Our target is an aldo/keto reductase from an unclassified Mesorhizobium, possibly just one domain of it.

Target sequence: MATNQIEMSVLKTNALMDGSLDHAQRLGYAPMIWSPLGGGLLFTGKEGREARVRAAIAAVAAEIGAGDLAAVAIAWLLRHPARLAPVLGTMKPERLAAMVKALEIDLDRQQWFAILEASEGRPVA

Starting minibinder sequence: MSEFERMVEEAEKNGEDLKAFVIVIIYAKKGLIGKKEAERYHKKYYKKAVKEYKNDKEYMKLIEQFAPIFKKIIAAQ

Co-folded model of the target and the binder:
């Protein structure tokens, strides 16, 4: 069975860079974005990527006065110009609460790229 | 059939009306559906989500938090 799901999060950005989103859009697939919080690694991960991304999200949260890092991570996914439907996966109360907060967050272009660059570990121009 | 229509119809087919309710609000926020279309689908899936969760106070509290957000989104259009 073929899946039309694409895993994408602040910790897994390869779909943005490898053309998978463009390919799915050209074929008429509606990509579903899965695991927006990296399965909890955003908060507990010890690798350099996770620490860089967590720090970048925290910095953006401070700039905008947001107290919820998960909400910022979700808002990051929502800003992408492609017609992405974030896969909410489960409609558990904590995920809904984060979505409520995320819908009121509007990241600007610099904030969005700061998080992307932290995730990539390099400038992305 | 639009990408939006496919997404909400698939969620509804799977018995996931709350997910469809949230998808409507996301697409309205991103400006991918117009005001009249957003209001029509919001009304439809709000009613279905409430019917599904009316006896669950935690979910109902959260569902009702989306209402003012949706109103702000529509007013900005």
């Amino acid at each position: 069975m073929a899946t039309n799901q694409i895993e994408m999060s602040v910790l897994k950005t390869n779909a943005l860079m490898d053309g998978s989103l463009d390919h799915a859009q050209r074929l008429g697939y509606a990509p579903m974005i899965w695991s927006p919080l990296g399965g909890g690694l955003l908060f507990t991960g010890k690798e350099g990527r996770e620490a860089r991304v967590r720090a970048a999200i925290a910095a953006v949260a401070a700039e905008i006065g947001a107290g919820d890092l998960a909400a910022v991570a979700i808002a990051w996914l929502l800003r992408h110009p492609a017609r992405l439907a974030p896969v909410l996966g489960t409609m558990k109360p904590e995920r809904l609460a984060a979505m409520v907060k995320a819908l009121e967050i509007d990241l600007d272009r610099q904030q969005w790229f700061a998080i992307l660059e932290a995730s990539e570990g390099r400038p992305v121009a | 059939m639009s990408e939006f229509e496919r997404m909400v119809e698939e969620a509804e087919k799977n018995g996931e009306d709350l997910k469809a309710f949230v998808i409507v609000i996301i697409y309205a926020k991103k400006g991918l559906i117009g005001k009249k279309e957003a209001e029509r689908y919001h009304k439809k899936y709000y009613k279905k989500a409430v019917k599904e969760y009316k006896n669950d106070k935690e979910y109902m509290k959260l569902i009702e938090q989306f209402a003012p957000i949706f109103k702000k989104i529509i007013a900005a259009q």

All the structures and binding effects I'll describe came from computation, not from measurement.

The first mutant carried Val22→Leu and Leu62→Trp, and I'd call it a predicted loser against the starting binder, our current lead. Both side chains reached further: Leu22, in helix 2, added target Met91, and Trp62, in helix 4, added target Val100. But the binder's Phe66 lost target Leu96, so the extra bulk may have crowded a good fit.

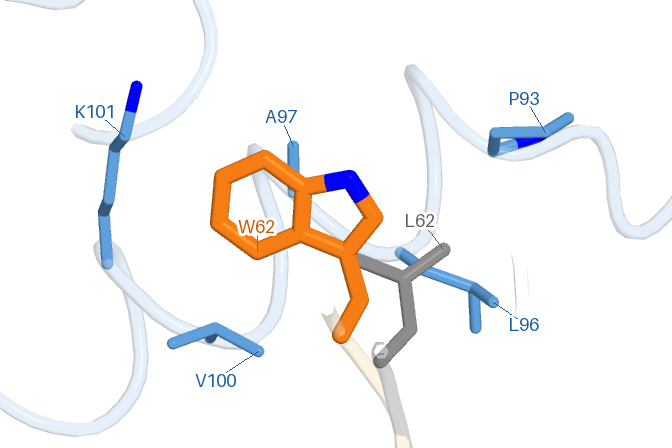
Leu62→Trp near target Pro93, Leu96, Ala97 and Val100, with the old side chain gray, the new one orange and target residues blue. Dashes in these pictures mark polar contacts in a single prediction; the text follows the consensus of the predictions, so the two can differ.

With Leu18→Gln and Lys30→Asp, both in helix 2, the mutant was predicted to be a far worse binder than the current lead. Gln18 still touched target Met91. Asp30 met target Arg83 but gave up lysine's hydrogen bonds to the backbone of target Leu78 and His80. The pose shifted, and the binder's Lys29 lost its hydrogen bond and salt bridge to the target. Either mutation could have been responsible.

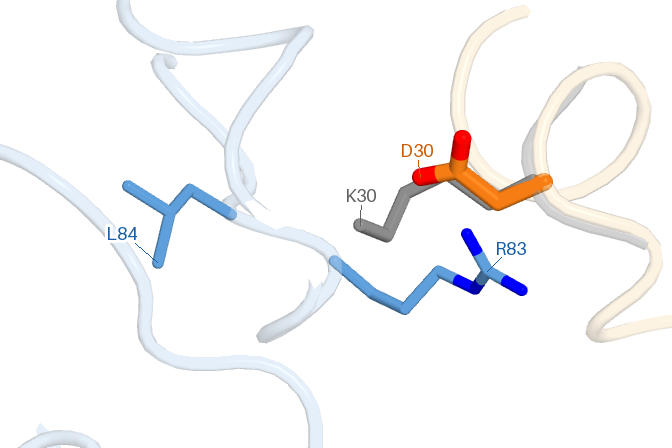
Lys30→Asp near target Arg83 and Leu84, with the old binder laid onto the new pose.

Together, Glu3→Arg and Glu9→Arg made predicted binding no different. In helix 1, position 3 traded target Ala30 for Gly28, while position 9 had no steady contact either way. Charge there seemed to matter little.

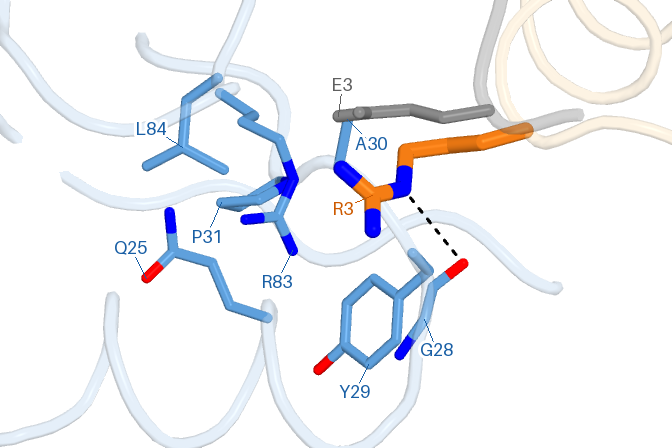
Glu3→Arg near target Gly28, Tyr29 and Ala30.

For Glu3→Lys with Met7→Leu, predicted binding again stayed about level with the current lead. Lys3 moved to target Gly28, as arginine had. Met7 had rested against target Met32 and Ala85, whereas the shorter leucine only grazed Met32, apparently at little cost.

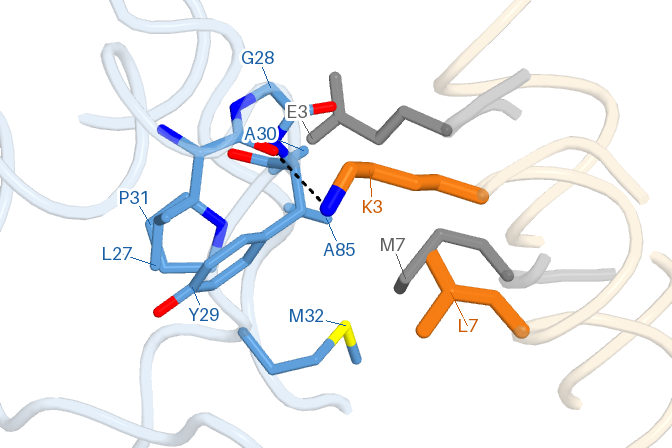
Glu3→Lys and Met7→Leu near target Gly28, Ala30, Met32 and Ala85.

Next came Glu3→Met with Lys30→Thr, and the predicted call was enhanced binding. Met3 left target Ala30 for Asn4, and Thr30 exchanged lysine's backbone hydrogen bonds for contact with target Arg83. The binder's Met7 and Ile23 gained target Val87, and its Ile26 gained Ala85. Closer hydrophobic contact with that loop may explain the gain, though I can't credit either mutation alone. This mutant became the current lead.

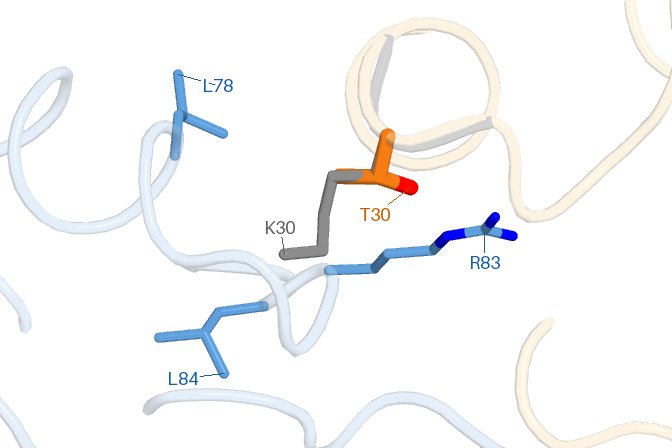
Lys30→Thr near target Leu78, Arg83 and Leu84, with the old binder laid onto the new pose.

It seemed from the prediction that the mutant with Leu62→His and Ile69→Thr bound less strongly than the current lead. Leu62 had covered target Pro93, Leu96 and Ala97; histidine kept only Pro93. Thr69, further along helix 4, made a hydrogen bond to target Glu104 but lost Leu103, and the pose shifted. The new bond may not have repaid the lost hydrophobic contact.

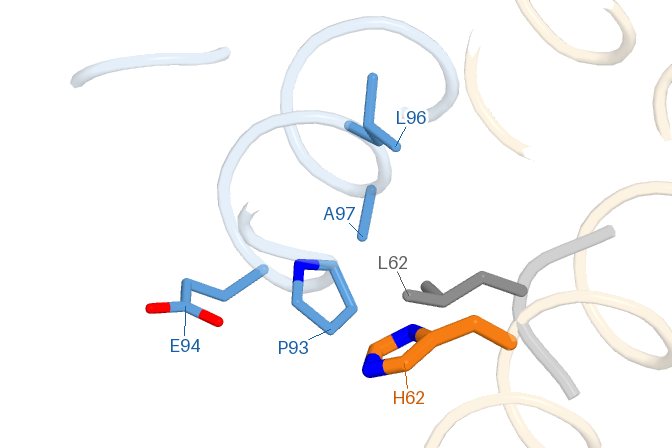
Leu62→His near target Pro93, Glu94, Leu96 and Ala97.

Then came Glu58→Trp with Gln65→Trp, which I'd call a heavy loser for predicted binding. In helix 4, Trp58 touched target Pro93 as glutamate had, and Trp65 added target Ala97 to Val100. Meanwhile the binder's Ile23 and Ile26 lost target Val87 and Pro86, respectively. Perhaps the large rings disturbed how helix 2 sat.

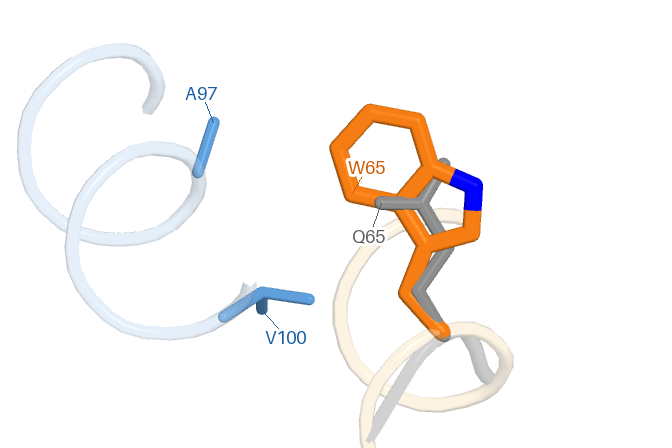
Gln65→Trp near target Ala97 and Val100.

The Glu52→Asn mutant was a worse predicted binder than the current lead. Neither side chain at this helix 3 position steadily touched the target. The binder's Met7 lost target Val87 and its Tyr27 lost Ala85, but the contacts don't tell us why a distant mutation did that.

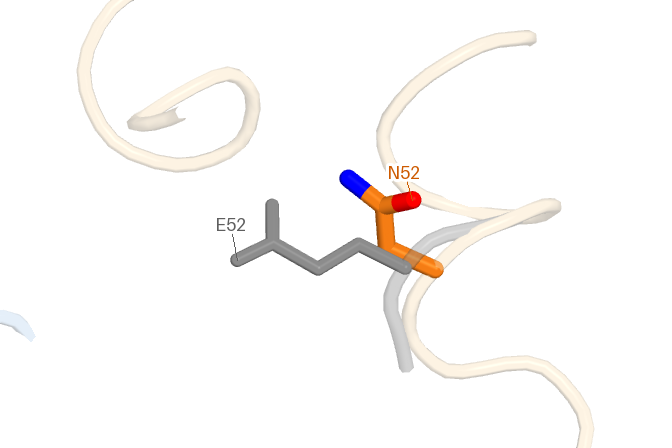
Glu52→Asn, with no target residue close enough to be drawn.

Leu62→Arg made no real difference to predicted binding. Like histidine, arginine kept only target Pro93, and the pose shifted. The binder's Leu18 picked up target Leu96, and its Lys19 bonded to the backbone of target Leu88, perhaps compensating. So leucine's wider coverage wasn't essential, and we kept the current lead.

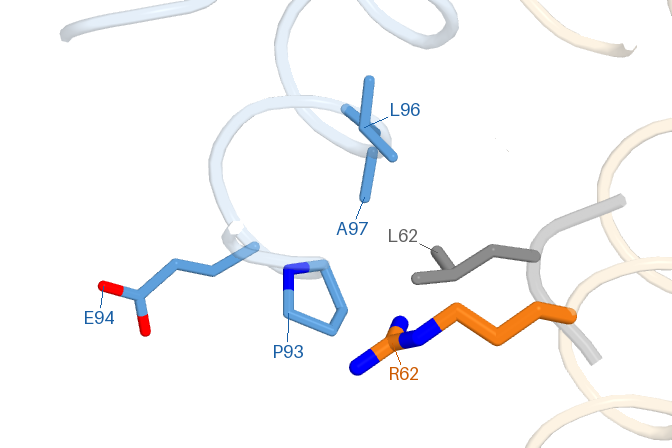
Leu62→Arg near target Pro93, Glu94, Leu96 and Ala97.

For Phe66→Asn, predicted binding deteriorated sharply relative to the current lead. From helix 4, the ring had spanned target Met99, Val100 and Leu103. Asparagine reached only Val100, and the pose shifted. A small polar side chain was probably a poor match for such a greasy patch.

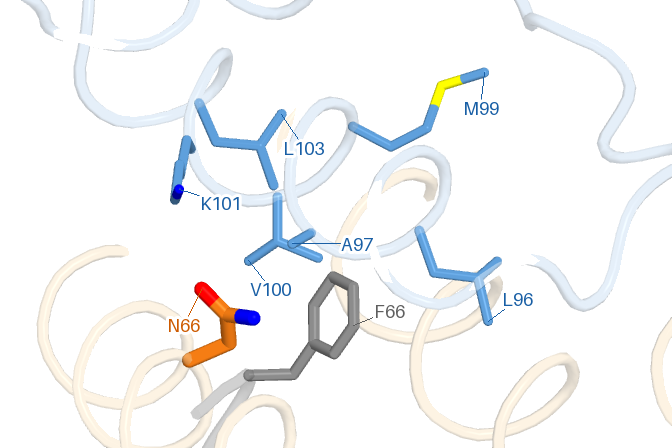
Phe66→Asn near target Leu96, Met99, Val100 and Leu103.

Next came Lys19→Pro with Ile69→Val, and the predicted call was reduced binding. Pro19 still touched target Met91, but proline lacks a backbone NH and may have strained helix 2. The shorter Val69 kept target Leu103 and Glu104 while losing Val100. The pose shifted, and I can't separate the two effects.

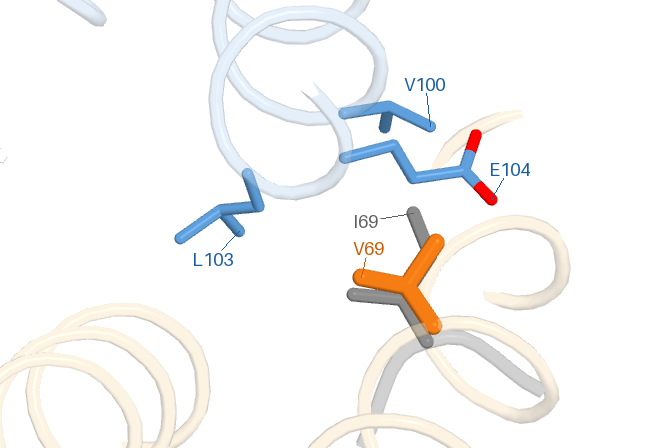
Ile69→Val near target Val100, Leu103 and Glu104.

The mutant with Ile25→Ser and Lys29→Arg seemed, as modelled, to bind about as strongly as the current lead. Position 25, in helix 2, only brushed target Leu103 before and after. Arg29 kept lysine's hold on Leu103, adding a hydrogen bond to the backbone of target Ile105 and a salt bridge with Asp106. Those polar links brought no net gain, so the pair wasn't carried forward.

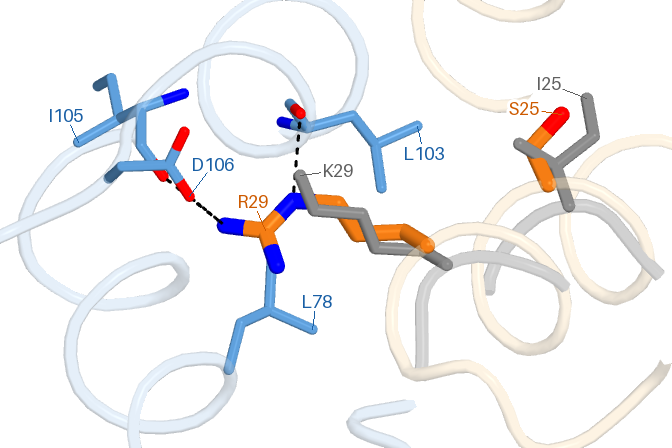
Lys29→Arg and Ile25→Ser near target Leu78, Leu103, Ile105 and Asp106.

As for Phe66→Leu, I'd call it a predicted loser. Like asparagine, leucine held target Val100 but lost Met99 and Leu103. The drop was milder than with asparagine, suggesting that hydrophobicity helped but that the ring's reach mattered too.

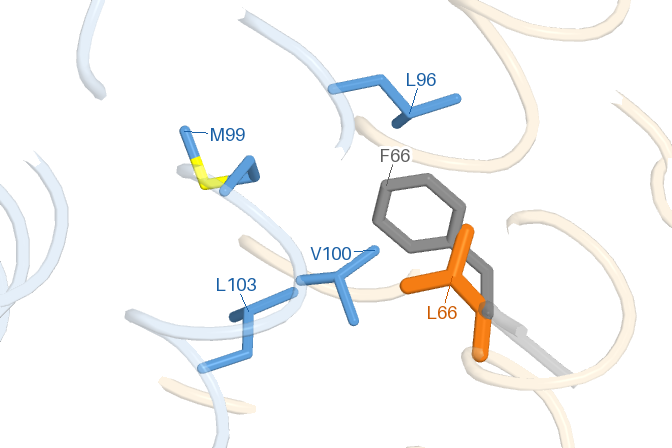
Phe66→Leu near target Leu96, Met99, Val100 and Leu103.

Combining Thr30→Lys with Phe66→Leu gave a worse predicted binder than the current lead. Lys30 kept target Arg83 and regained a hydrogen bond to the backbone of target Leu78, while Leu66 again reached only Val100. Since Phe66→Leu had hurt on its own, all I can say of lysine is that it didn't rescue it.

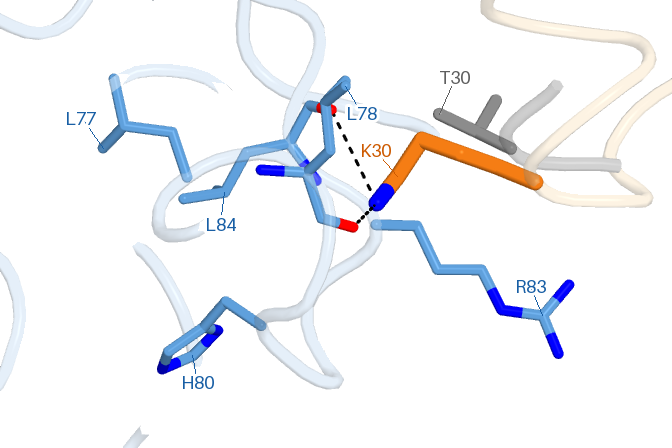
Thr30→Lys near target Leu78, His80, Arg83 and Leu84.

Ile69→Phe made predicted binding weaker. The ring touched target Val100, Leu103 and Glu104, just as isoleucine had. But the binder's Lys29 lost its hydrogen bond to the backbone of target Leu103, and its Lys72 lost a salt bridge with target Glu104. The added bulk may have displaced those neighbors.

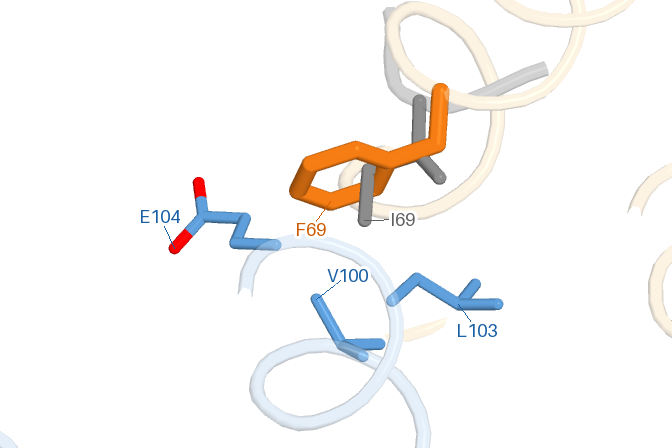
Ile69→Phe near target Val100, Leu103 and Glu104.

For Thr30→Gln, predicted binding improved on the current lead. Threonine, at the end of helix 2, had simply leaned against target Arg83. Glutamine kept that contact, touched target Leu78 and made hydrogen bonds to the backbone of Leu78 and Leu84. Next door, the backbone of the binder's Gly31 bonded to target Arg83. A longer, neutral amide, able to both donate and accept hydrogen bonds, probably suited this stretch of backbone. This mutant became the current lead.

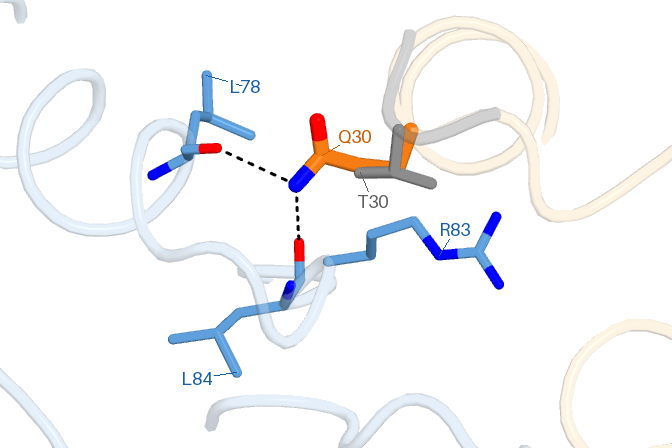
Thr30→Gln near target Leu78, Arg83 and Leu84.

That was our best design overall. It differed from the start by Glu3→Met and Lys30→Gln, and it was predicted to bind far better, with a confidently modelled interface.

Final minibinder sequence: MSMFERMVEEAEKNGEDLKAFVIVIIYAKQGLIGKKEAERYHKKYYKKAVKEYKNDKEYMKLIEQFAPIFKKIIAAQ

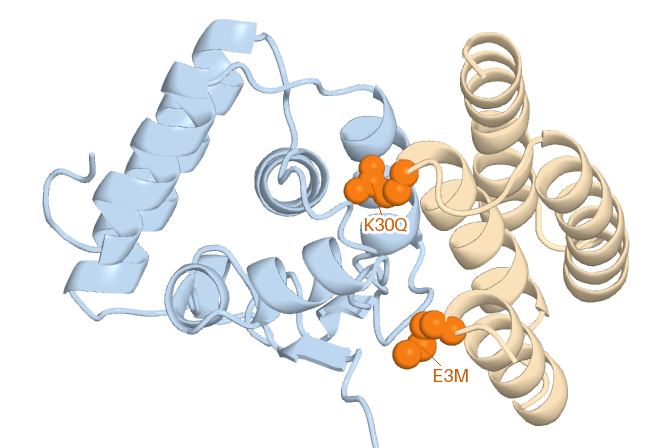
The final complex, with the target pale blue, the binder pale orange and the side chains that differ from the start as orange spheres.

So what did this target want from a binder? The predictions favored a well-fitted hydrophobic face against the target helix running from Pro93 to Glu104. Binder position 66 did best with an aromatic ring, and position 69 with isoleucine, while position 62 could take leucine or arginine. Along the target's Ala85 to Val87 loop, the favored design used the largely nonpolar side chains of binder Met7, Ile23, Ile26 and Tyr27. It also had Met3 against target Asn4, although that mutation was never tried alone.

Among polar groups, the predictions favored glutamine at binder position 30, reaching the target backbone. The favored design also kept binder Tyr59 bonded to the backbone of target Met91, Lys29 to that of target Leu103, and Lys72 paired with target Glu104.

They argued against shrinking binder Phe66, enlarging Ile69 or swapping Glu52 for asparagine. Tryptophans along helix 4, smaller residues at 69, proline at 19 and aspartate at 30 also looked risky, though each was tried only alongside another mutation.